Client: My target is an NTF2 domain-containing protein from an unclassified Rivularia.

Target sequence: MSTVQFKESILTEVINEPTIQQYFKSLNAGDYDKTASLFAENGVMNPPFESGITGRNAILSYLNKEAVDIKAYPETEAQSKVLEANQSQILVMGRVETPWFAINASWQFVLNENLQISDVKIKLLASMQELFSLKP

Starting nanobody, numbered sequentially: QVQLVESGGALVQPGGSLRLSCAASGFISRNAMLRWYRQAPGKEREWVAGMVPSLGVSSYEDSVKGRFTISRDDARNTVYLQMNSLKPEDTAVYYCNVMGLRMYWGQGTQVTVSS

Co-folded model of the target and the binder:
């Protein structure tokens, strides 16, 4: 018999990196000030369907306009890599739920030496045909 | 916030042509997914055509392939659906849709294909 785990305990079992844990926790709570604060001053967020968004203020503005009612559920944290300049690359796989659809997604985070998000690329993991034909 | 207004729906004879327009208020990224749906009386809304401008890709529902073409005019911030060789079964309300992180819908425009 499976048990439903609390949302926060599921995050700590899936995600090892505290910055990334706080990203998903604050995003899902609608605390976009906190979400944006996790980025480096000139950090870049690359959401699906958009050009990259640079800087905390721009990211905050975007989240307040576009991320309302969106929930992100990480399911696995893939291997991390150490990049140049003491940066870390961490891939997270999971799901995104909106009022209109639910779909698999990936987040490729790059953290700087201060463990702030310098880059995140967010991709929806579905074929273009599947995305085109999503029912309203 | 983006608002979408469709126009160009009309009564046409079978075999005729029609171009639908979807004028957008506000910015639409070239990475956004542009789609047309239609809803015939008593039926569920169904996907007709879609494109992603930045990728140069488009796709169509099987029954409209070769007859319908979706396109975008960036300067006019407008999405089009060119419909050729129209058939009575194309009769429907046509809806424009833009999918970014959020999904935006127009109010629809009526196309009637009848003798």
């Amino acid at each position: 018999m499976s048990t439903v785990q609390f949302k926060e305990s599921i995050l700590t079992e899936v995600i090892n990196e505290p910055t990334i844990q706080q990203y998903f926790k604050s995003l899902n709570a609608g605390d976009y000030d906190k979400t944006a604060s996790l980025f480096a001053e000139n950090g870049v967020m690359n959401p699906p369907f958009e050009s990259g968004i640079t800087g905390r203020n721009a990211i905050l503005s975007y989240l307040n306009k576009e991320a309302v009612d969106i929930k992100a559920y990480p399911e696995t944290e893939a291997q991390s890599k150490v990049l140049e300049a003491n940066q870390s690359q961490i891939l997270v796989m999971g799901r995104v739920e909106t009022p209109w659809f639910a779909i698999n997604a990936s987040w490729q985070f790059v953290l700087n030496e201060n463990l702030q998000i310098s880059d995140v690329k967010i991709k929806l993991l579905a074929s273009m045909q599947e995305l085109f034909s999503l029912k309203p | 916030q983006v608002q979408l207004v469709e126009s160009g729906g009309a009564l046409v004879q079978p075999g005729g042509s029609l171009r639908l327009s979807c004028a957008a208020s506000g910015f639409i990224s070239r990475n956004a997914m542009l789609r047309w749906y239609r809803q015939a009386p008593g039926k569920e809304r169904e996907w007709v055509a879609g494109m992603v401008p930045s990728l140069g890709v488009s796709s169509y529902e099987d029954s409209v392939k070769g007859r319908f073409t979706i396109s975008r005019d960036d300067a006019r911030n407008t999405v089009y659906l060119q419909m050729n060789s129209l058939k009575p079964e194309d009769t429907a309300v046509y809806y424009c849709n833009v999918m970014g992180l959020r999904m935006y819908w127009g109010q629809g425009t009526q196309v009637t294909v009848s003798s």

Consultant: Every structure here is computed, and every verdict on binding comes from a predicted interface rather than a measurement.

Client: Is R35Y+V52M+L101H, one mutation per CDR, likely to make the nanobody stickier?

Consultant: The starting design, our parent, has no reliable pose, so its residues have no known partners. The mutant is likely less sticky. It cannot be placed either, leaving the decline unexplained.

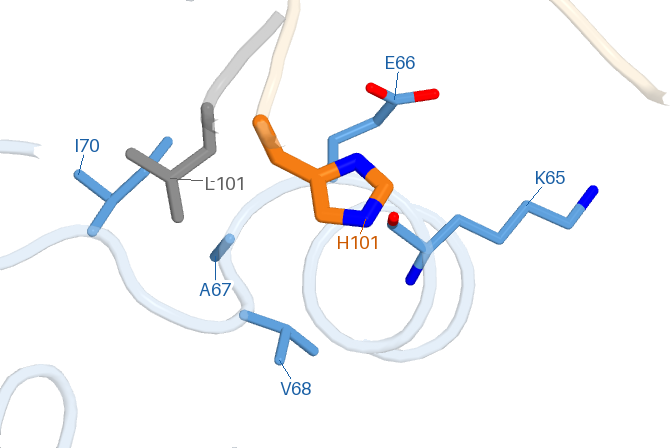
L101H (old side chain gray, new orange) with target Lys65, Glu66 and Ile70 (blue), the parent overlaid on the mutant's pose. The close-ups each come from a single predicted structure, whose polar contacts are dashed; only those that persist from model to model count as bonds in the text.

Client: Tell me plainly whether S29N+M33L+R35V, all in CDR1, helps or harms.

Consultant: The original contacts are unknown, and the prediction is that it harms. With the pose still uncertain, I cannot single out a mutation.

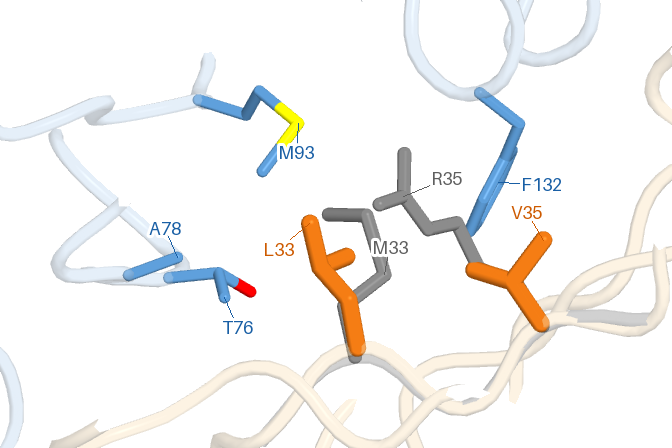
M33L and R35V with target Thr76, Met93 and Phe132, the parent overlaid on the mutant's pose.

Client: Does L55A+G100D+R102L, in CDR2 and CDR3, weaken or strengthen the association?

Consultant: Again there are no established contacts to start from. It weakens the modelled association. CDR3 becomes more negative, but without a dependable pose I cannot blame charge.

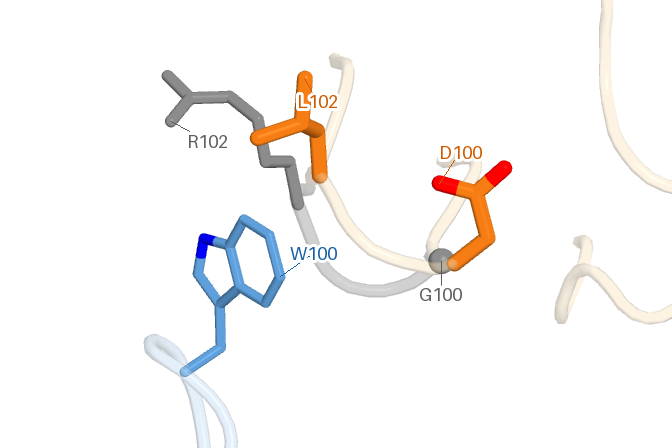
R102L and G100D with target Trp100, the parent overlaid on the mutant's pose.

Client: Does R35L alone give better affinity than the parent has?

Consultant: Arg35 has no assignable partner. Predicted affinity is poorer, and the mutant remains unplaced. Since this is a single mutation, something about arginine seems useful here.

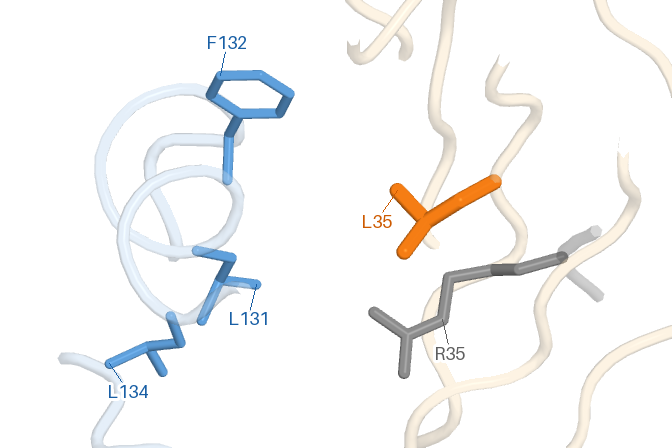
R35L with target Leu131, Phe132 and Leu134.

Client: Hypothetically, would M99F in CDR3 make binding worse or better?

Consultant: What Met99 touches is unresolved. Binding is predicted to be about the same, and no clear pose emerges, so we keep the parent.

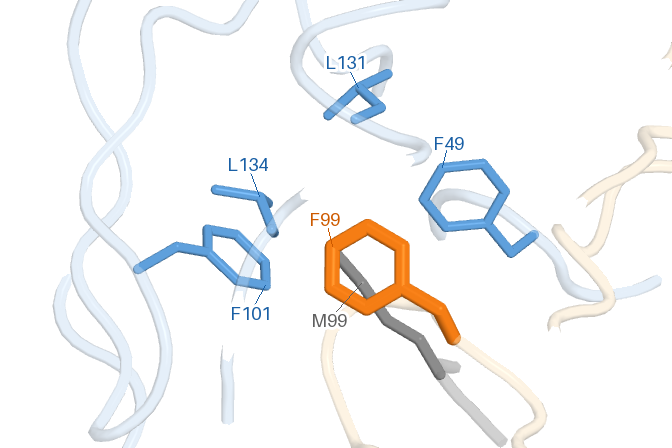
M99F with target Phe49, Phe101, Leu131 and Leu134.

Client: Is S59P+R102L+Y104L likely to make it stickier?

Consultant: These CDR2 and CDR3 residues have no defined partners. It is likely less sticky. Proline restricts the backbone and the leucines remove polar groups, but no trustworthy pose shows whether either matters.

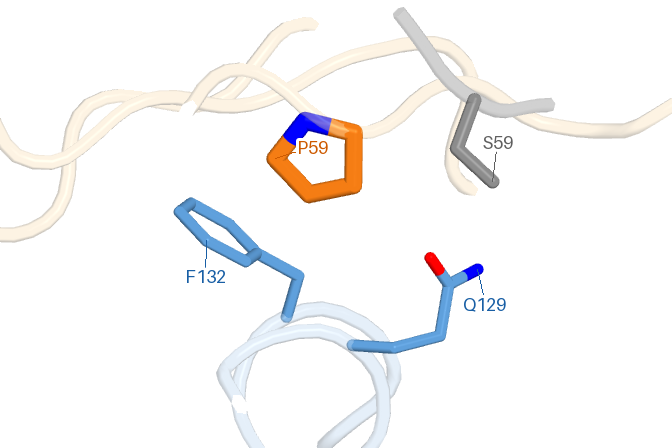
S59P with target Gln129 and Phe132.

Client: Does N31K+V52I+S59I, in CDR1 and CDR2, help or harm?

Consultant: The parent offers no firm contacts for these. The combination harms predicted binding, and the placement stays too doubtful to say why.

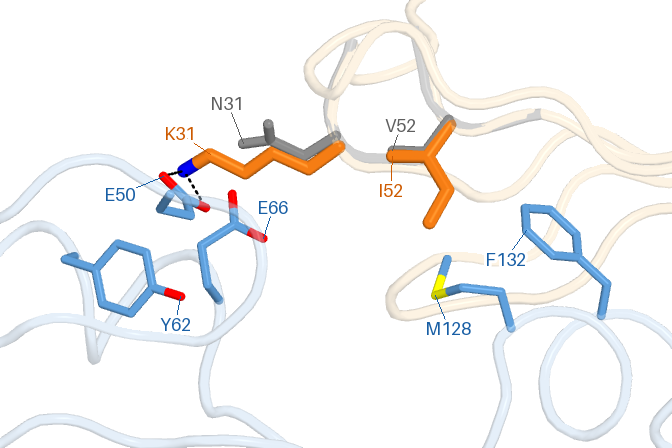
N31K and V52I with target Glu50, Met128 and Phe132, the parent overlaid on the mutant's pose.

Client: Does R35L+G50P+G100S weaken or strengthen the association?

Consultant: Neither the arginine nor the glycines have known contacts. It weakens the computed association, with no settled pose. R35L is unfavorable alone, so the glycine replacements are hard to judge.

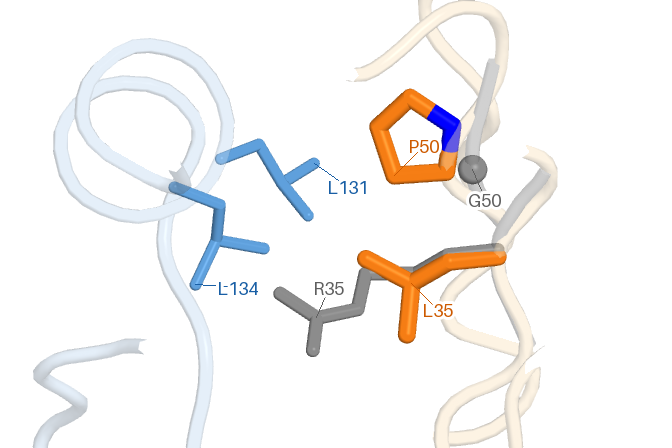
R35L and G50P with target Leu131 and Leu134, the parent overlaid on the mutant's pose.

Client: Does R35M+L101F+Y104L improve on the parent's affinity?

Consultant: Their original partners are likewise undetermined. Expected affinity is poorer, and the pose is unreliable. Losing Arg35 may contribute again, possibly masking the CDR3 mutations.

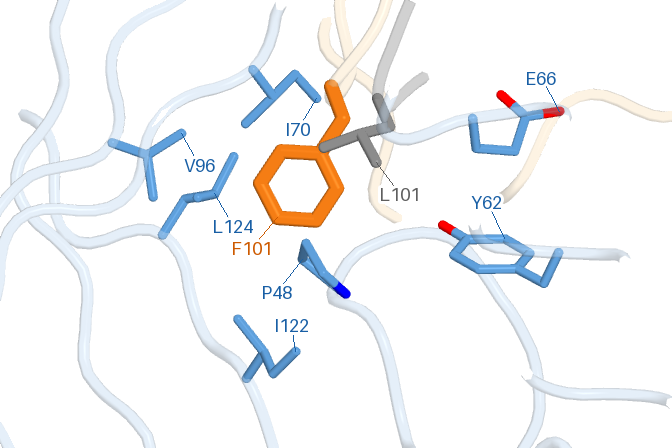
L101F with target Pro48, Tyr62, Ile70 and Leu124.

Client: Would N31D+V52I+V57I, in CDR1 and CDR2, make binding worse or better?

Consultant: The old residues have no assignable contacts. Predicted binding is far better, and this becomes the parent. A definite pose appears: Asp31 rests against the target's loop residues Phe49 and Glu50 and hydrogen bonds to its Ser51 backbone. Ile52 meets target Met128 and Phe132 on a helix, and Ile57 also touches Phe132. The larger isoleucines plausibly cover that greasy surface better, but no mutation is isolated, and V52I also appears in an unfavorable mutant.

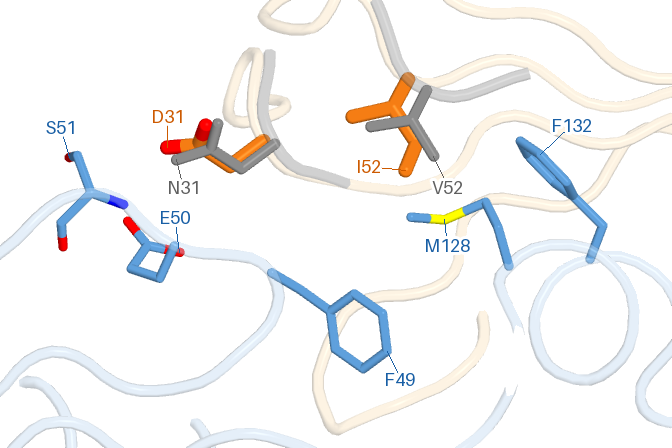
N31D and V52I with target Phe49, Glu50, Ser51, Met128 and Phe132.

Client: Is M99F likely to make this parent stickier?

Consultant: Here Met99 lies against target Phe49, Phe101 and Leu134. Yes, it is likely stickier, and we carry it forward. Phe99 keeps those partners and adds Leu124 and Leu131, so the ring probably fills a hydrophobic patch more fully. Hydrogen bonding shifts too: target Ser51 now pairs with binder Ser29 instead of Asp31. The same mutation is neutral in the starting design, suggesting that it needs an established pose to pay off.

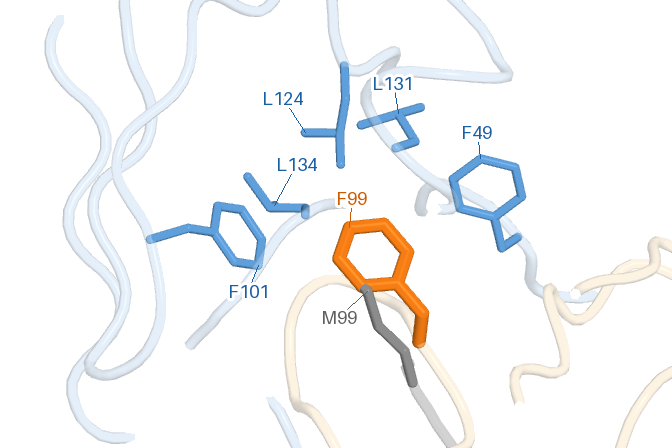
M99F with target Phe49, Phe101, Leu124, Leu131 and Leu134.

Client: Tell me plainly whether A32S+S59H+L101W helps or harms.

Consultant: Ala32 grazes target Phe49, Ser59 hydrogen bonds to target Gln129 and touches Phe132, and Leu101 contacts target Pro48. The prediction is neither, really, so the parent stays. Ser32 and His59 keep the same partners. Trp101 additionally reaches target Tyr62, Glu66, Ile70, Val96, Phe101 and Leu124, hydrogen bonding to Tyr62. Losses elsewhere, including binder Arg35's hydrogen bond to the target's Leu134 backbone, may offset that.

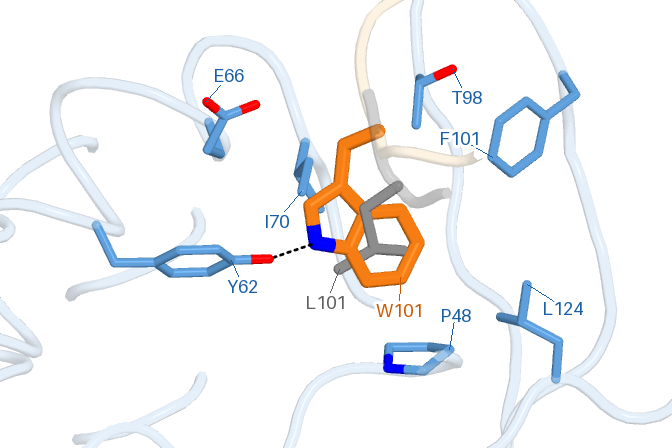
L101W with target Pro48, Tyr62, Glu66, Ile70, Phe101 and Leu124.

Client: Does P53K+S59H+L101W weaken or strengthen the association?

Consultant: Pro53 in CDR2 has no lasting target contact, while Ser59 and Leu101 sit as just described. It strengthens the predicted association and becomes the parent. Trp101 again spreads across the largely hydrophobic pocket and hydrogen bonds to target Tyr62. His59 adds target Met128, and binder Arg102 gains a salt bridge with target Asp69.

Lys53 makes no steady contact, and Arg35's bond to Leu134 is lost here too. The advantage over the previous mutant may come indirectly from Lys53 or from keeping Ala32; the contacts do not settle it.

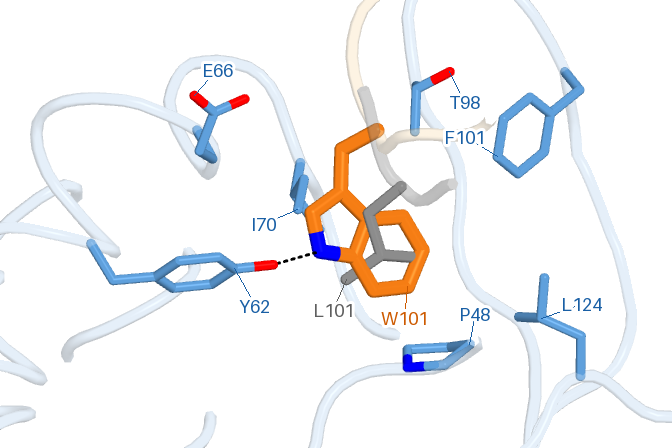
L101W with target Pro48, Tyr62, Glu66, Ile70, Phe101 and Leu124.

Client: Does D31F give better affinity than the parent has?

Consultant: Asp31 sits against target Phe49. Predicted affinity is far poorer, and the pose is no longer reliable. Pairing two aromatic rings sounds attractive, but this spot probably suits a small polar residue. The starting asparagine gives no clear pose in its own background, so charge may matter as well as size.

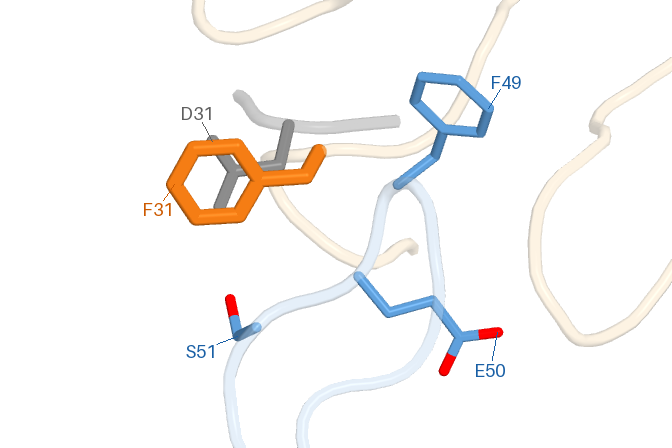
D31F with target Phe49, Glu50 and Ser51, the mutant overlaid on the parent's pose.

Client: Hypothetically, would L55Y+R102Y+Y104G make binding worse or better?

Consultant: Leu55 brushes target Met128, and Tyr104 skims target Lys65 and Glu66. Arg102 contacts target Glu66 and Trp100 besides its salt bridge with Asp69. Modelled binding is far worse. Tyr55 reaches target Phe49, but Tyr102 keeps only Trp100 and Gly104 has no stable partner. Binder His59 also loses its bond to target Gln129. Removing a positive charge beside two acidic residues is a plausible cause, though it is not isolated.

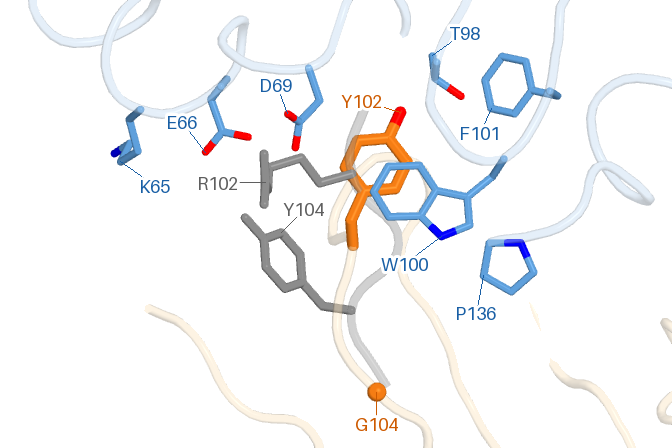
R102Y and Y104G with target Lys65, Glu66, Asp69 and Trp100.

Client: Is R35Y likely to make it stickier?

Consultant: Arg35 hydrogen bonds to the target's Leu131 backbone and leans on Phe132. The mutant is likely far less sticky, with no dependable pose. Arginine's long, flexible chain probably delivers a hydrogen bond donor that tyrosine cannot position and leucine, valine and methionine side chains lack. That fits the decline in every mutant replacing it.

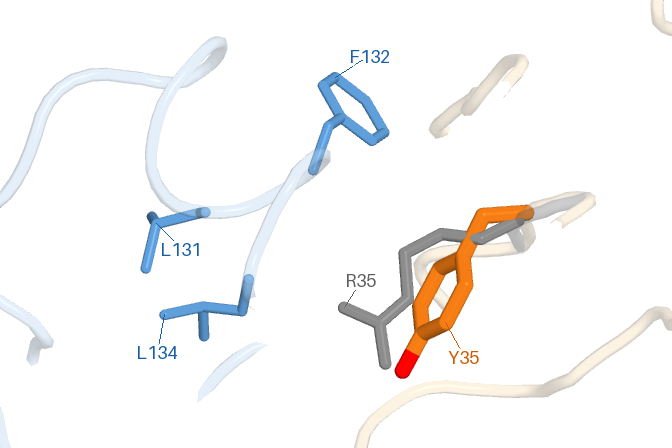
R35Y with target Leu131, Phe132 and Leu134, the mutant overlaid on the parent's pose.

Client: Does L55F+H59F+G100Y help or harm?

Consultant: Leu55 only just reaches target Met128, and Gly100 target Phe101. His59 lies on target Met128 and Phe132 and hydrogen bonds to Gln129. The combination greatly harms predicted binding, and the pose becomes uncertain. Phe59 cannot make the side-chain hydrogen bond available to serine or histidine, and the other rings may crowd the interface, but I cannot separate these effects.

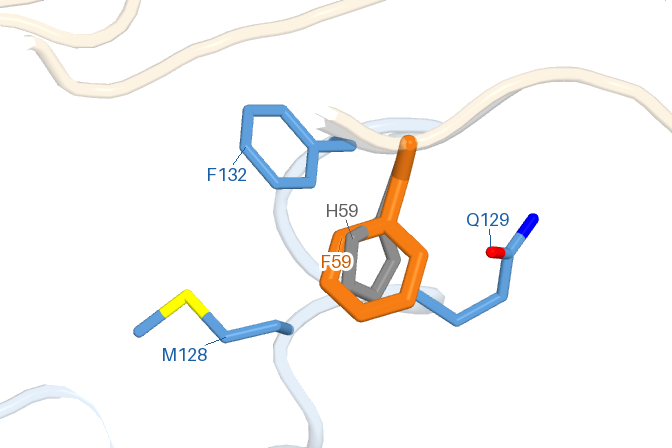
H59F with target Met128, Gln129 and Phe132, the mutant overlaid on the parent's pose.

Client: Which design comes out best overall?

Consultant: The one carrying N31D+V52I+P53K+V57I+S59H+M99F+L101W. Its modelled interface is confident, and its predicted binding is far better than the starting design's.

Final sequence: QVQLVESGGALVQPGGSLRLSCAASGFISRDAMLRWYRQAPGKEREWVAGMIKSLGISHYEDSVKGRFTISRDDARNTVYLQMNSLKPEDTAVYYCNVFGWRMYWGQGTQVTVSS

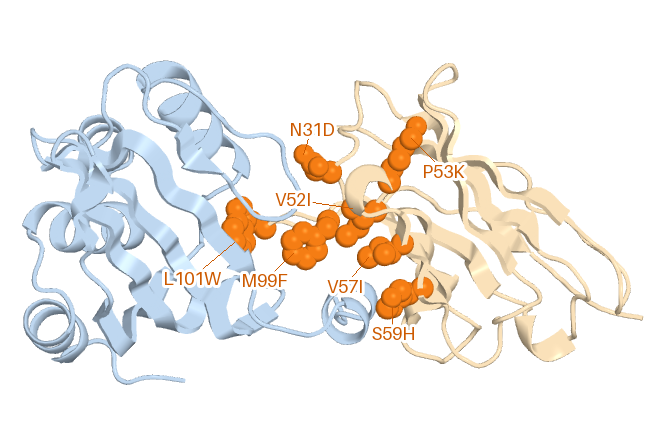
The final complex, with the target pale blue, the binder pale orange and side chains that differ from the start as orange spheres.

Client: What does this target want from a binder?

Consultant: The predictions favor hydrophobic cover for target Phe49 and the helix bearing Met128 and Phe132, supplied by binder Met33, Ile52, Ile57 and framework Trp47. In CDR3 they favor Phe99 against target Phe49, Phe101 and Leu124. They also accommodate Trp101 reaching toward target Tyr62, though its benefit depends on the accompanying mutations.

Around that core, they favor polar binder residues: a small acidic one at 31, Arg35 for the target backbone, a hydrogen bonding side chain at 59 for target Gln129, and probably Arg102 for target Asp69. They argue against replacing Arg35, putting phenylalanine at 31, or trading the polar contacts at 59 and 102 for aromatic bulk, although those last two are only tried in combinations.